# Nanobody design against a DUF3289 family protein

Target, a DUF3289 family protein from Yersiniaceae: MTRQECARILFDEFRSLSQSFSIYGPYKHLIEKMITHMQNGNGAPFRSMSLDSALKEQVLGDKSNKSSLLKIKEIIERGIDWDKNIFPENLMPSFGDMQKTILPKFDRSQDRFNGLGITVHDTYATHITIESLHIEKDSYRAIVHYNVQDHFGLDNQDIMKYRNLRFFRLWFVLQRYNQFGYKPFMTDMKATVEIKGRK

Starting nanobody, numbered sequentially along the chain: EVQLQASGGGLVQAGGSLRLSCAASRSTSIIFTMGWYRQAPGKQRELVASILIDGTTNYPDSVKGRFAISRDNAENTVYLQMNSLKPEDTAVYYCNTGDVFDNEFWGQGTQVTVSS

Backbone model:
């Protein structure tokens, strides 16, 4: 059995086992696509319209006190000078702390079964940009852009934690055994959302 | 159908060293974990060392710093270098493999006896 044929068999089993984590929902094929990208992508970044859609849904749907979008809305609404219809430049550093706030997470119960909880369980970096802020007499409209990166790959702590699960052993062998060495990769997710409000 | 052949046991004085080896026969599956366990009379079998396919090792405190596990993936062979041996290390030492599909195989064991 050639190395290439052996790797194909292992990737087929890896994808087969991944279906236990992606039975339901609009994102059920995402983990399979990411495993196929591991096989064929040679470490290149991965983007998918499904990941972008999942990020946007998470950003818009997070109504908790840790929501990044609600914090941006609060900063804008507290800072607008309604007499001059501006957001003062001296208040712009308030947005600079967004990297210290809550990162988007896909750890809801439904995310666990739609594959998102396995594939995007820890965000690596989040970059939030206020692309525009238009202020009128008693209303405003802001366009906010999220660029989120996550890592699809195992480190030593992951394997020690999950070594009893065949899914993670296959992942480890494909990634870390030097005859295979399939590269981990960054996933890139982008979402653009709108905030509106009134005085 | 993986057969494990262990060797290198024997009698050694306290403070001495031994090197165990264990060769696995041809396997149709990738051997993920290789390891050594020991069992002294009247005691439960205990892990001595394990090593993953990428070289990641694990040791209990009782042997850490004295024992070193290594593997040769091309030969499907695992080694245990045992230094600073103590009488309490006296046991039958068993090698063990596990493949990626949860198949586990055990060697016959080799006696290690450490005299004072």
């Amino acid at each position: 059995m050639t190395r290439q044929e052996c790797a194909r068999i292992l990737f087929d089993e890896f994808r087969s086992l991944s279906q236990s984590f992606s039975i339901y929902g609009p994102y059920k094929h995402l983990i399979e696509k990411m495993i196929t990208h591991m096989q064929n992508g040679n470490g290149a970044p991965f983007r998918s319209m499904s990941l972008d859609s999942a990020l946007k849904e998470q950003v818009l749907g997070d109504k908790s006190n840790k929501s990044s979008l609600l914090k941006i809305k609060e900063i804008i609404e507290r800072g607008i000078d309604w007499d001059k219809n501006i957001f003062p430049e001296n208040l712009m550093p308030s947005f600079g702390d967004m990297q210290k706030t809550i990162l988007p997470k896909f750890d809801r119960s439904q995310d666990r079964f739609n594959g998102l909880g396995i594939t995007v369980h820890d965000t690596y970096a989040t970059h939030i940009t206020i692309e525009s802020l238009h202020i009128e007499k008693d209303s405003y409209r802001a366009i906010v852009h999220y660029n989120v990166q996550d890592h699809f790959g195992l480190d030593n702590q992951d394997i020690m934690k999950y070594r009893n699960l065949r899914f993670f052993r296959l992942w480890f062998v494909l990634q870390r055994y030097n005859q295979f060495g399939y590269k981990p990769f960054m996933t890139d997710m982008k979402a653009t959302v709108e905030i509106k409000g009134r005085k | 159908e993986v057969q494990l052949q262990a060797s290198g046991g024997g009698l050694v004085q306290a403070g001495g060293s031994l090197r165990l080896s264990c060769a696995a026969s041809r396997s149709t599956s990738i051997i993920f974990t290789m390891g050594w366990y020991r069992q002294a009379p009247g005691k439960q079998r205990e892990l001595v060392a394990s090593i993953l396919i990428d070289g990641t090792t694990n040791y209990p405190d009782s042997v850490k710093g004295r024992f070193a596990i290594s593997r040769d993936n091309a030969e499907n062979t695992v080694y245990l270098q045992m230094n600073s041996l103590k009488p309490e290390d006296t046991a039958v030492y068993y090698c063990n493999t596990g493949d990626v599909f949860d198949n586990e195989f055990w060697g016959q064991g080799t006696q290690v006896t450490v005299s004072s």

All structures and mutation effects described here are inferred from computational predictions, not measured.

## 1. I53L + D99E + F101V

This candidate is expected to be a weaker binder than the starting design, which remains the incumbent. In the incumbent, CDR2's Ile53 rests against target Phe172 and Tyr177, while CDR3's Asp99 grazes target Arg169 and Phe101 covers target Leu10 and Glu13. Valine may be too small to replace that ring, but the candidate cannot be placed reliably, so its contacts are unknown.

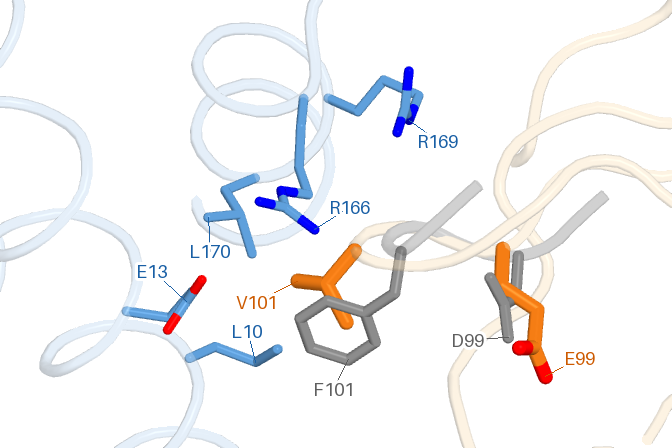
F101V and D99E near target Leu10, Glu13 and Arg169, with old side chains gray, new ones orange and target residues blue. Here and below, any dashes link polar atoms that lie close in one sampled model; the discussion ignores those that don't recur across predictions.

## 2. F32Y + D54P + F101P

Weaker binding is expected, and the incumbent stays. CDR1's Phe32 normally sits against target Arg169, Phe172 and Val173, and CDR2's Asp54 forms a salt bridge with target Arg176. The prolines remove that charge and the Phe101 ring, and may distort their loops. No dependable model shows which matters.

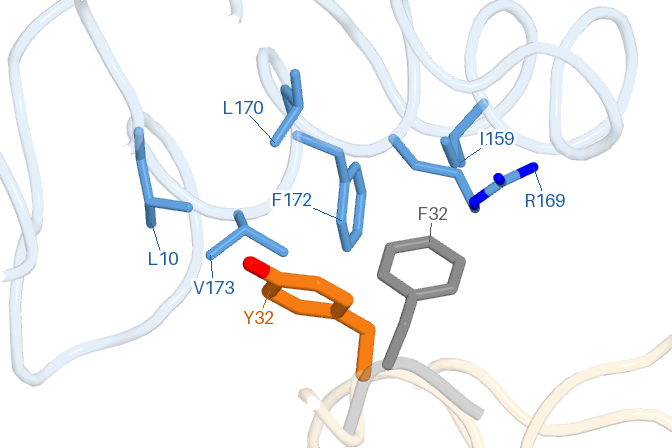
F32Y overlaid on the incumbent's pose, near target Arg169, Phe172 and Val173.

## 3. D54I + D102P

The pair is expected to make a weaker binder and is dropped. Binder Asp54 pairs with target Arg176, and CDR3's Asp102 with target Arg166 and Arg169. The new binding position is uncertain, but removing both acids plausibly leaves these arginines without partners.

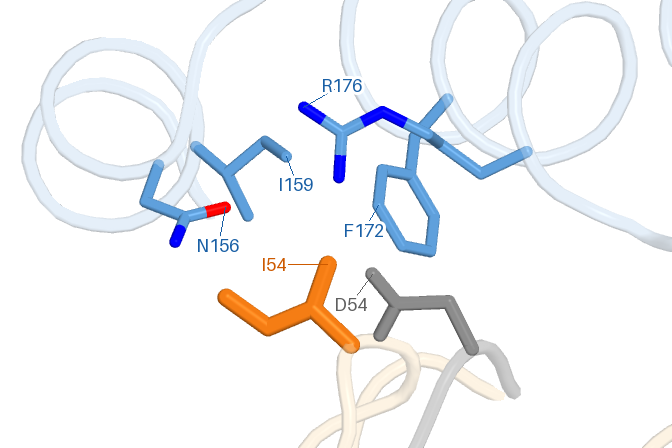
D54I near target Phe172 and Arg176.

## 4. I30M + I53F + D54I

The incumbent holds against a candidate expected to bind more weakly. CDR1's Ile30 occupies a hydrophobic patch of target Cys6, Val173 and Phe180. Methionine there and phenylalanine at binder position 53 preserve nonpolar character, while D54I again removes a charge. Without a trustworthy structure, the cause stays open.

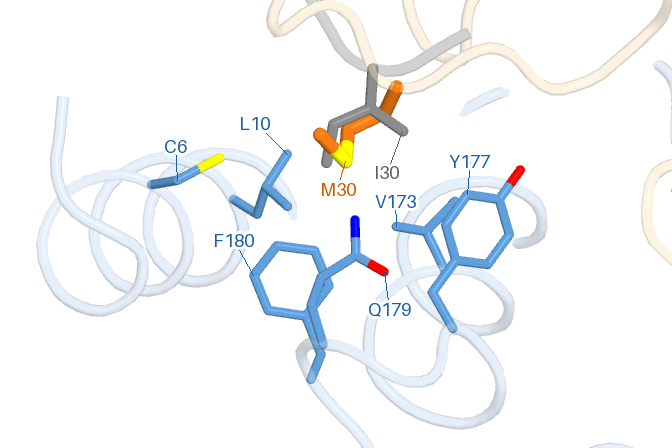
I30M near target Cys6, Val173 and Phe180.

## 5. F32Q + D54I

These mutations are expected to weaken binding and are not kept. Glutamine puts a polar amide where the binder's ring met target Phe172 and Val173, and isoleucine cannot pair with target Arg176. Either could hurt, though the modelled complex is too uncertain to tell.

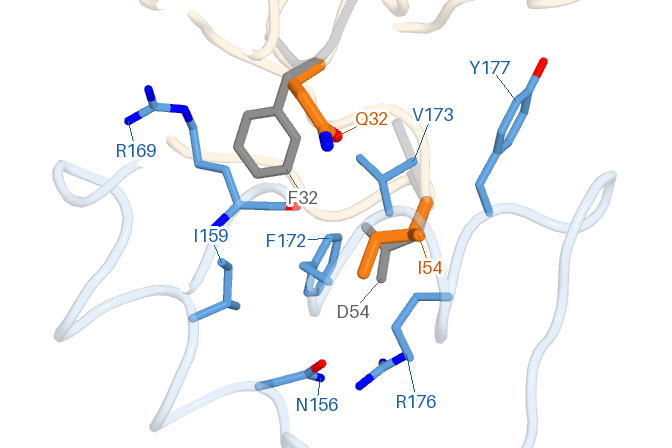
D54I and F32Q overlaid on the incumbent's pose, near target Phe172, Val173 and Arg176.

## 6. F32Y + D54S

A weaker binder is expected, leaving the incumbent unchanged. Tyrosine keeps the binder's ring near target Val173 but adds a hydroxyl. Serine is small and polar, yet lacks the charge for a salt bridge to target Arg176. No reliable arrangement emerges to test either explanation.

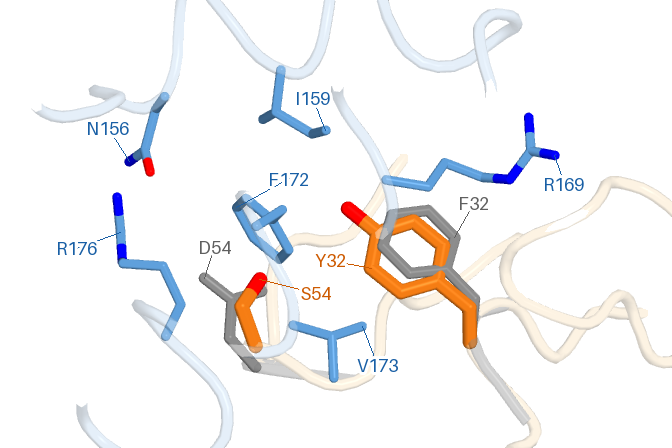
F32Y and D54S overlaid on the incumbent's pose, near target Phe172, Val173 and Arg176.

## 7. L52I + V100F + D102L

This combination is expected to be a weaker binder and is set aside. CDR2's Leu52 touches target Phe172, while CDR3's Val100 touches target Leu170 and hydrogen-bonds through its backbone to target Arg169. Phenylalanine might crowd this spot, and D102L removes an acid, but the new contacts are unresolved.

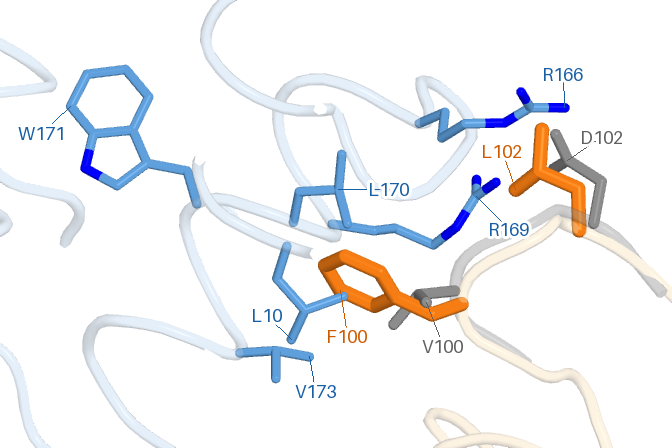
V100F and D102L overlaid on the incumbent's pose, near target Arg166, Arg169 and Leu170.

## 8. L52I + F101Q + D102E

Binding is expected to be weaker, so the incumbent stands. Glutamate keeps the charge facing target Arg166 and Arg169, though with longer reach. Glutamine gives up the ring beside target Leu10, and isoleucine shifts the branching beside target Phe172. The uncertain placement leaves these effects inseparable.

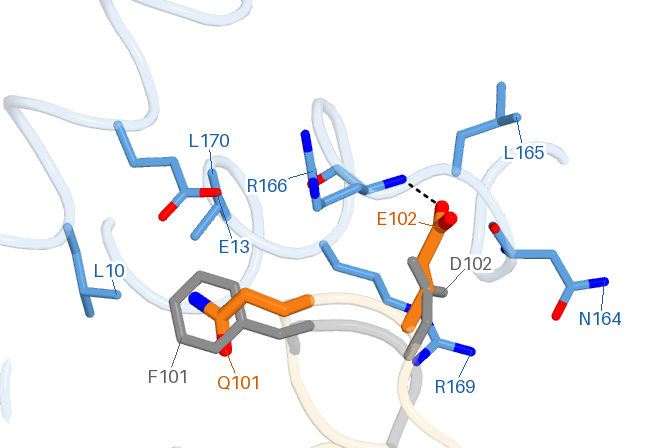
F101Q and D102E near target Leu10, Glu13, Arg166 and Arg169.

## 9. L52K + D54V

The candidate is expected to bind more weakly and is discarded. Both mutations replace neighbors of target Phe172 and make CDR2 more positive near target Arg163 and Arg176. Repulsion is plausible, although no credible model of the complex confirms it.

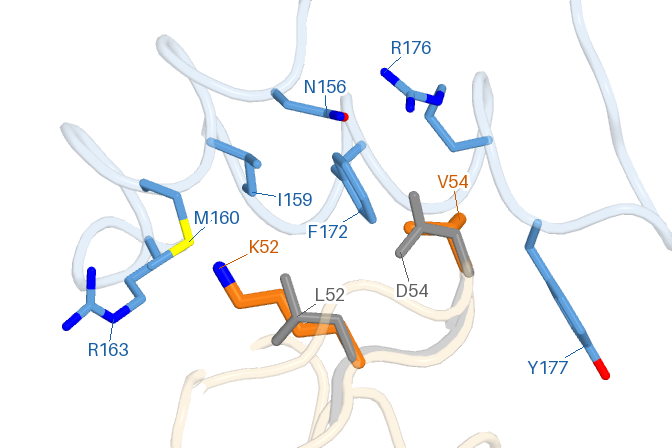
L52K and D54V overlaid on the incumbent's pose, near target Arg163, Phe172 and Arg176.

## 10. V100I + F101Y

This candidate is expected to be a stronger binder and becomes the incumbent. Binder Ile100 keeps valine's contacts with target Arg169 and Leu170 and also reaches Val173. Binder Tyr101 hydrogen-bonds to target Glu13 and lies against Glu13 and Arg166, giving up phenylalanine's Leu10 contact and backbone bond to Arg166.

Elsewhere, binder Ile30 leaves target Cys6, and binder Asp102 loses its bridge to target Arg166. A hydroxyl suited to glutamate and extra nonpolar reach may outweigh those losses, but neither mutation is isolated.

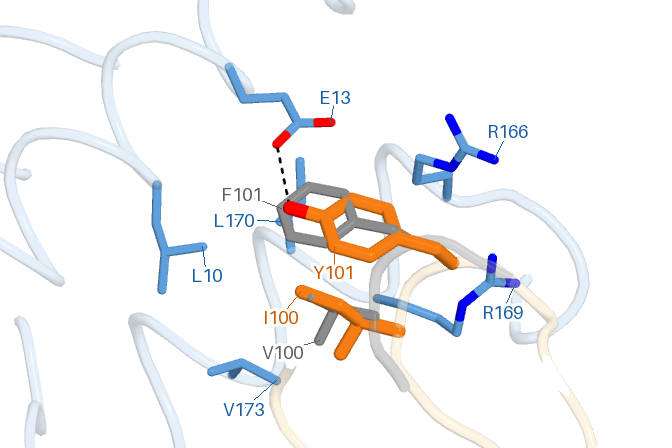
V100I and F101Y near target Glu13, Arg166, Leu170 and Val173.

## 11. I53Y + G55I + T57F

A much stronger binder is expected, and all three mutations join the incumbent. Binder Tyr53 keeps isoleucine's contacts with target Phe172 and Tyr177 and adds Arg176. It also hydrogen-bonds to the target backbone at Arg176 and Asn178, and to the Asn178 side chain. Binder Gly55 and Thr57 had no steady contacts, whereas Ile55 meets target Asn156 and Met160, and Phe57 also meets Met160.

Binder Ile30 and the Ile31 backbone now engage target Tyr177, and binder Leu52 reaches target Arg163. Binder Phe32 and Asp54 lose touch with target Phe172. The gain probably reflects polar anchoring together with newly buried hydrophobic surface.

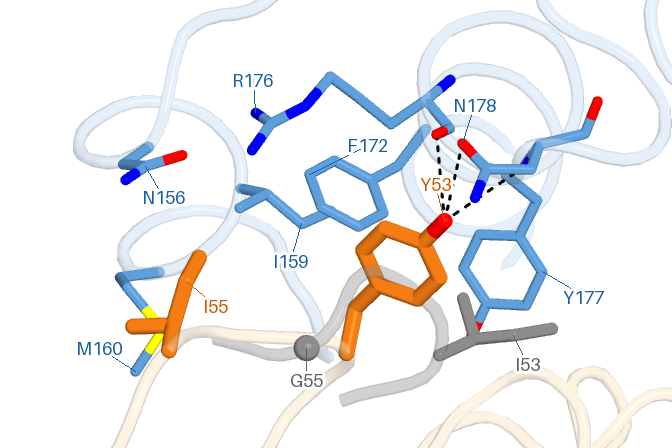
I53Y and G55I near target Asn156, Met160, Arg176 and Asn178.

## 12. Y53L + Y101F

The pair is expected to make a much weaker binder, and candidate 11 stays the incumbent. Binder Leu53 touches target Phe172, Val173 and Tyr177 but loses tyrosine's hydrogen bonds. Binder Phe101 regains the backbone bond to target Arg166 but leaves Glu13. Binder Ile100 gains packing too, suggesting that nonpolar contact does not make up for the missing hydroxyls.

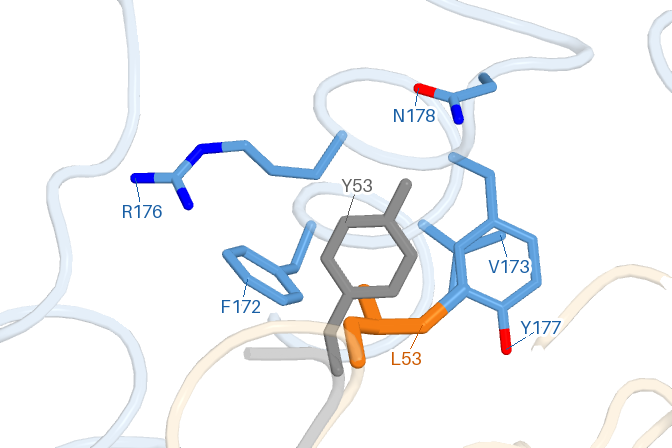
Y53L near target Phe172, Arg176 and Asn178.

## 13. I55L + D102Y

Much weaker binding is expected, so neither mutation is kept. Leucine reshapes the side chain facing target Asn156 and Met160, while tyrosine removes the acid paired with target Arg169. The charge loss is the larger chemical change, but the complex is too poorly defined to assign blame.

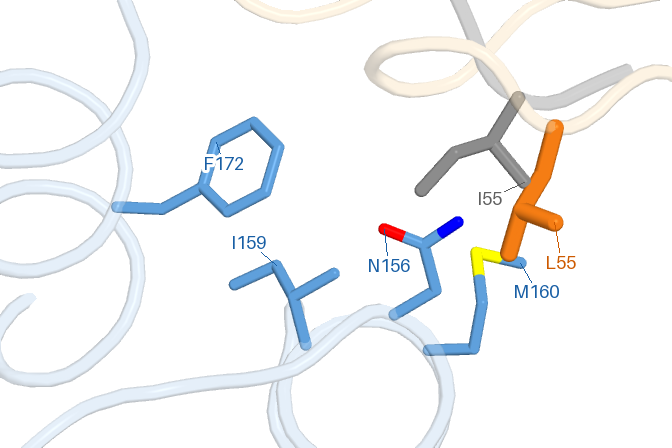
I55L overlaid on the incumbent's pose, near target Asn156 and Met160.

## 14. Y53Q + Y101K

This candidate is expected to be a weaker binder and does not displace the incumbent. Binder Gln53 touches target Phe172 and Tyr177 but, despite its polarity, reproduces none of tyrosine's hydrogen bonds. Binder Lys101 only brushes target Glu13, Arg166 and Arg169, and the Asp54 bridge to target Arg176 disappears. Flexible polar chains seem poor substitutes for the rings.

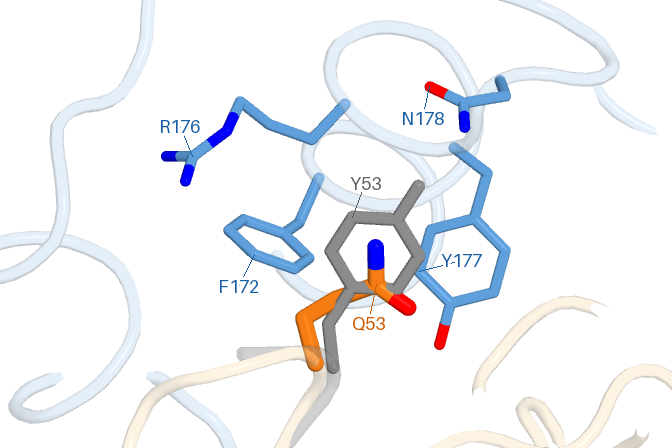
Y53Q near target Phe172, Tyr177 and Asn178.

## 15. Y53I + I55G + I100V

These reversions are expected to give a much weaker binder and are dropped. Binder Ile53 loses the hydrogen bonds around target Asn178, Gly55 makes no lasting contact, and CDR1 lets go of target Tyr177. Binder Val100 keeps its backbone bond to target Arg169. The retained Phe57 and Tyr101 apparently cannot sustain the gain alone.

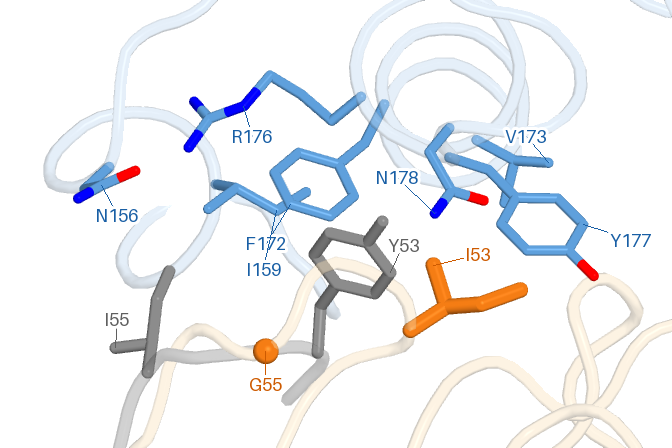
Y53I and I55G near target Asn156, Tyr177 and Asn178.

## 16. Y53T + F57Y

The incumbent stays, as this candidate is expected to bind much more weakly. Binder Tyr57 still meets target Met160, but Thr53 retains only target Phe172, which binder Leu52 no longer touches. Threonine's hydroxyl probably falls short of the target loop that tyrosine reaches.

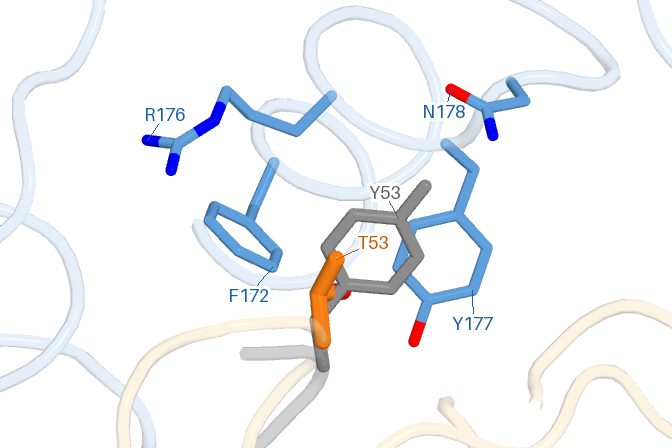
Y53T near target Phe172, Arg176 and Asn178.

## 17. Y53V + F57L + Y101L

A much weaker binder is expected, and the mutations are discarded. Binder Val53 keeps tyrosine's packing partners, Leu57 keeps target Met160, and Leu101 keeps target Arg166, but both tyrosines' hydrogen bonds vanish. Binder Ile30 and Ile55 also leave target Phe180 and Met160, respectively. New contacts from framework Arg71 and Asn73 to target Tyr177 apparently do not compensate.

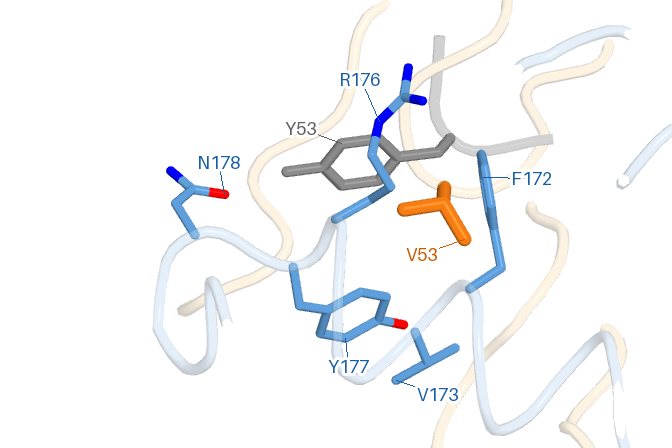
Y53V near target Phe172, Arg176 and Tyr177.

## 18. Y53L + F57T + Y101F

This candidate is expected to be a much weaker binder, so the incumbent holds. It repeats candidate 12's loss of both hydroxyls and also removes the ring against target Met160. Unlike candidate 12, it cannot be positioned reliably, which hints that binder Phe57 helps seat the nanobody.

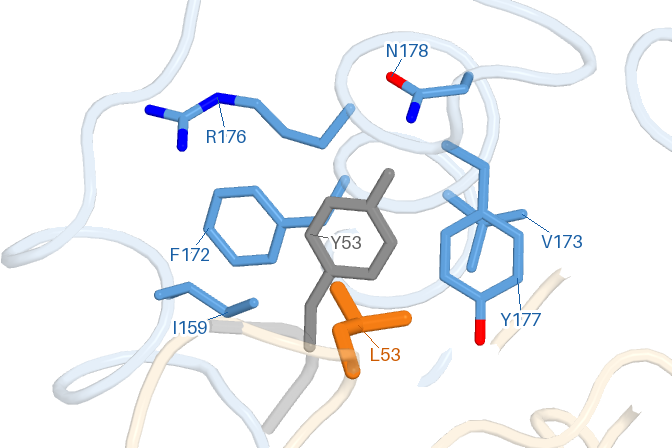
Y53L near target Phe172, Tyr177 and Asn178.

## What the predictions favor

The best design is candidate 11, carrying I53Y + G55I + T57F + V100I + F101Y. It is expected to be a much stronger binder than the start, with moderate confidence in its modelled interface.

Final sequence: EVQLQASGGGLVQAGGSLRLSCAASRSTSIIFTMGWYRQAPGKQRELVASILYDITFNYPDSVKGRFAISRDNAENTVYLQMNSLKPEDTAVYYCNTGDIYDNEFWGQGTQVTVSS

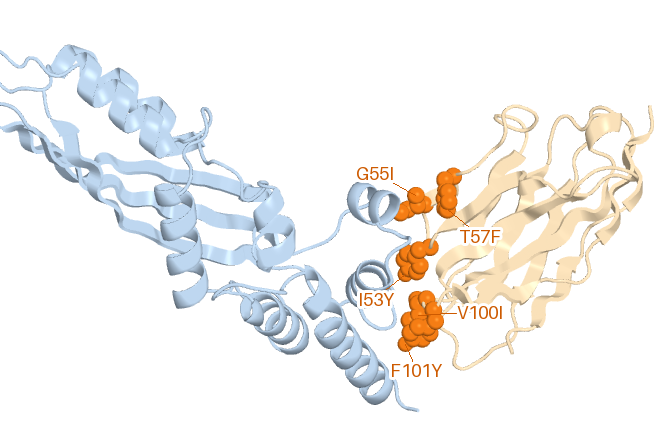
The final complex, with the target pale blue, the binder pale orange and side chains that differ from the start as orange spheres.

The predictions favor binder tyrosines at 53, reaching the target's Arg176–Asn178 stretch, and at 101, reaching target Glu13. Both combine a packing surface with hydrogen bonding. They also favor hydrophobic Ile55 and Phe57 over target Met160, and acidic Asp54 and Asp102 opposite target Arg176 and Arg169. Nonpolar Ile30, Phe32 and Leu52 cover the target surface around Phe172 and Val173, while the backbones of binder Ile31 and Ile100 bond to target Tyr177 and Arg169.

The changes to avoid are replacing either tyrosine, neutralizing either aspartate, and stripping the hydrophobic cover from target Met160. Every candidate combines mutations, so these preferences are inferences from recurring patterns rather than isolated effects.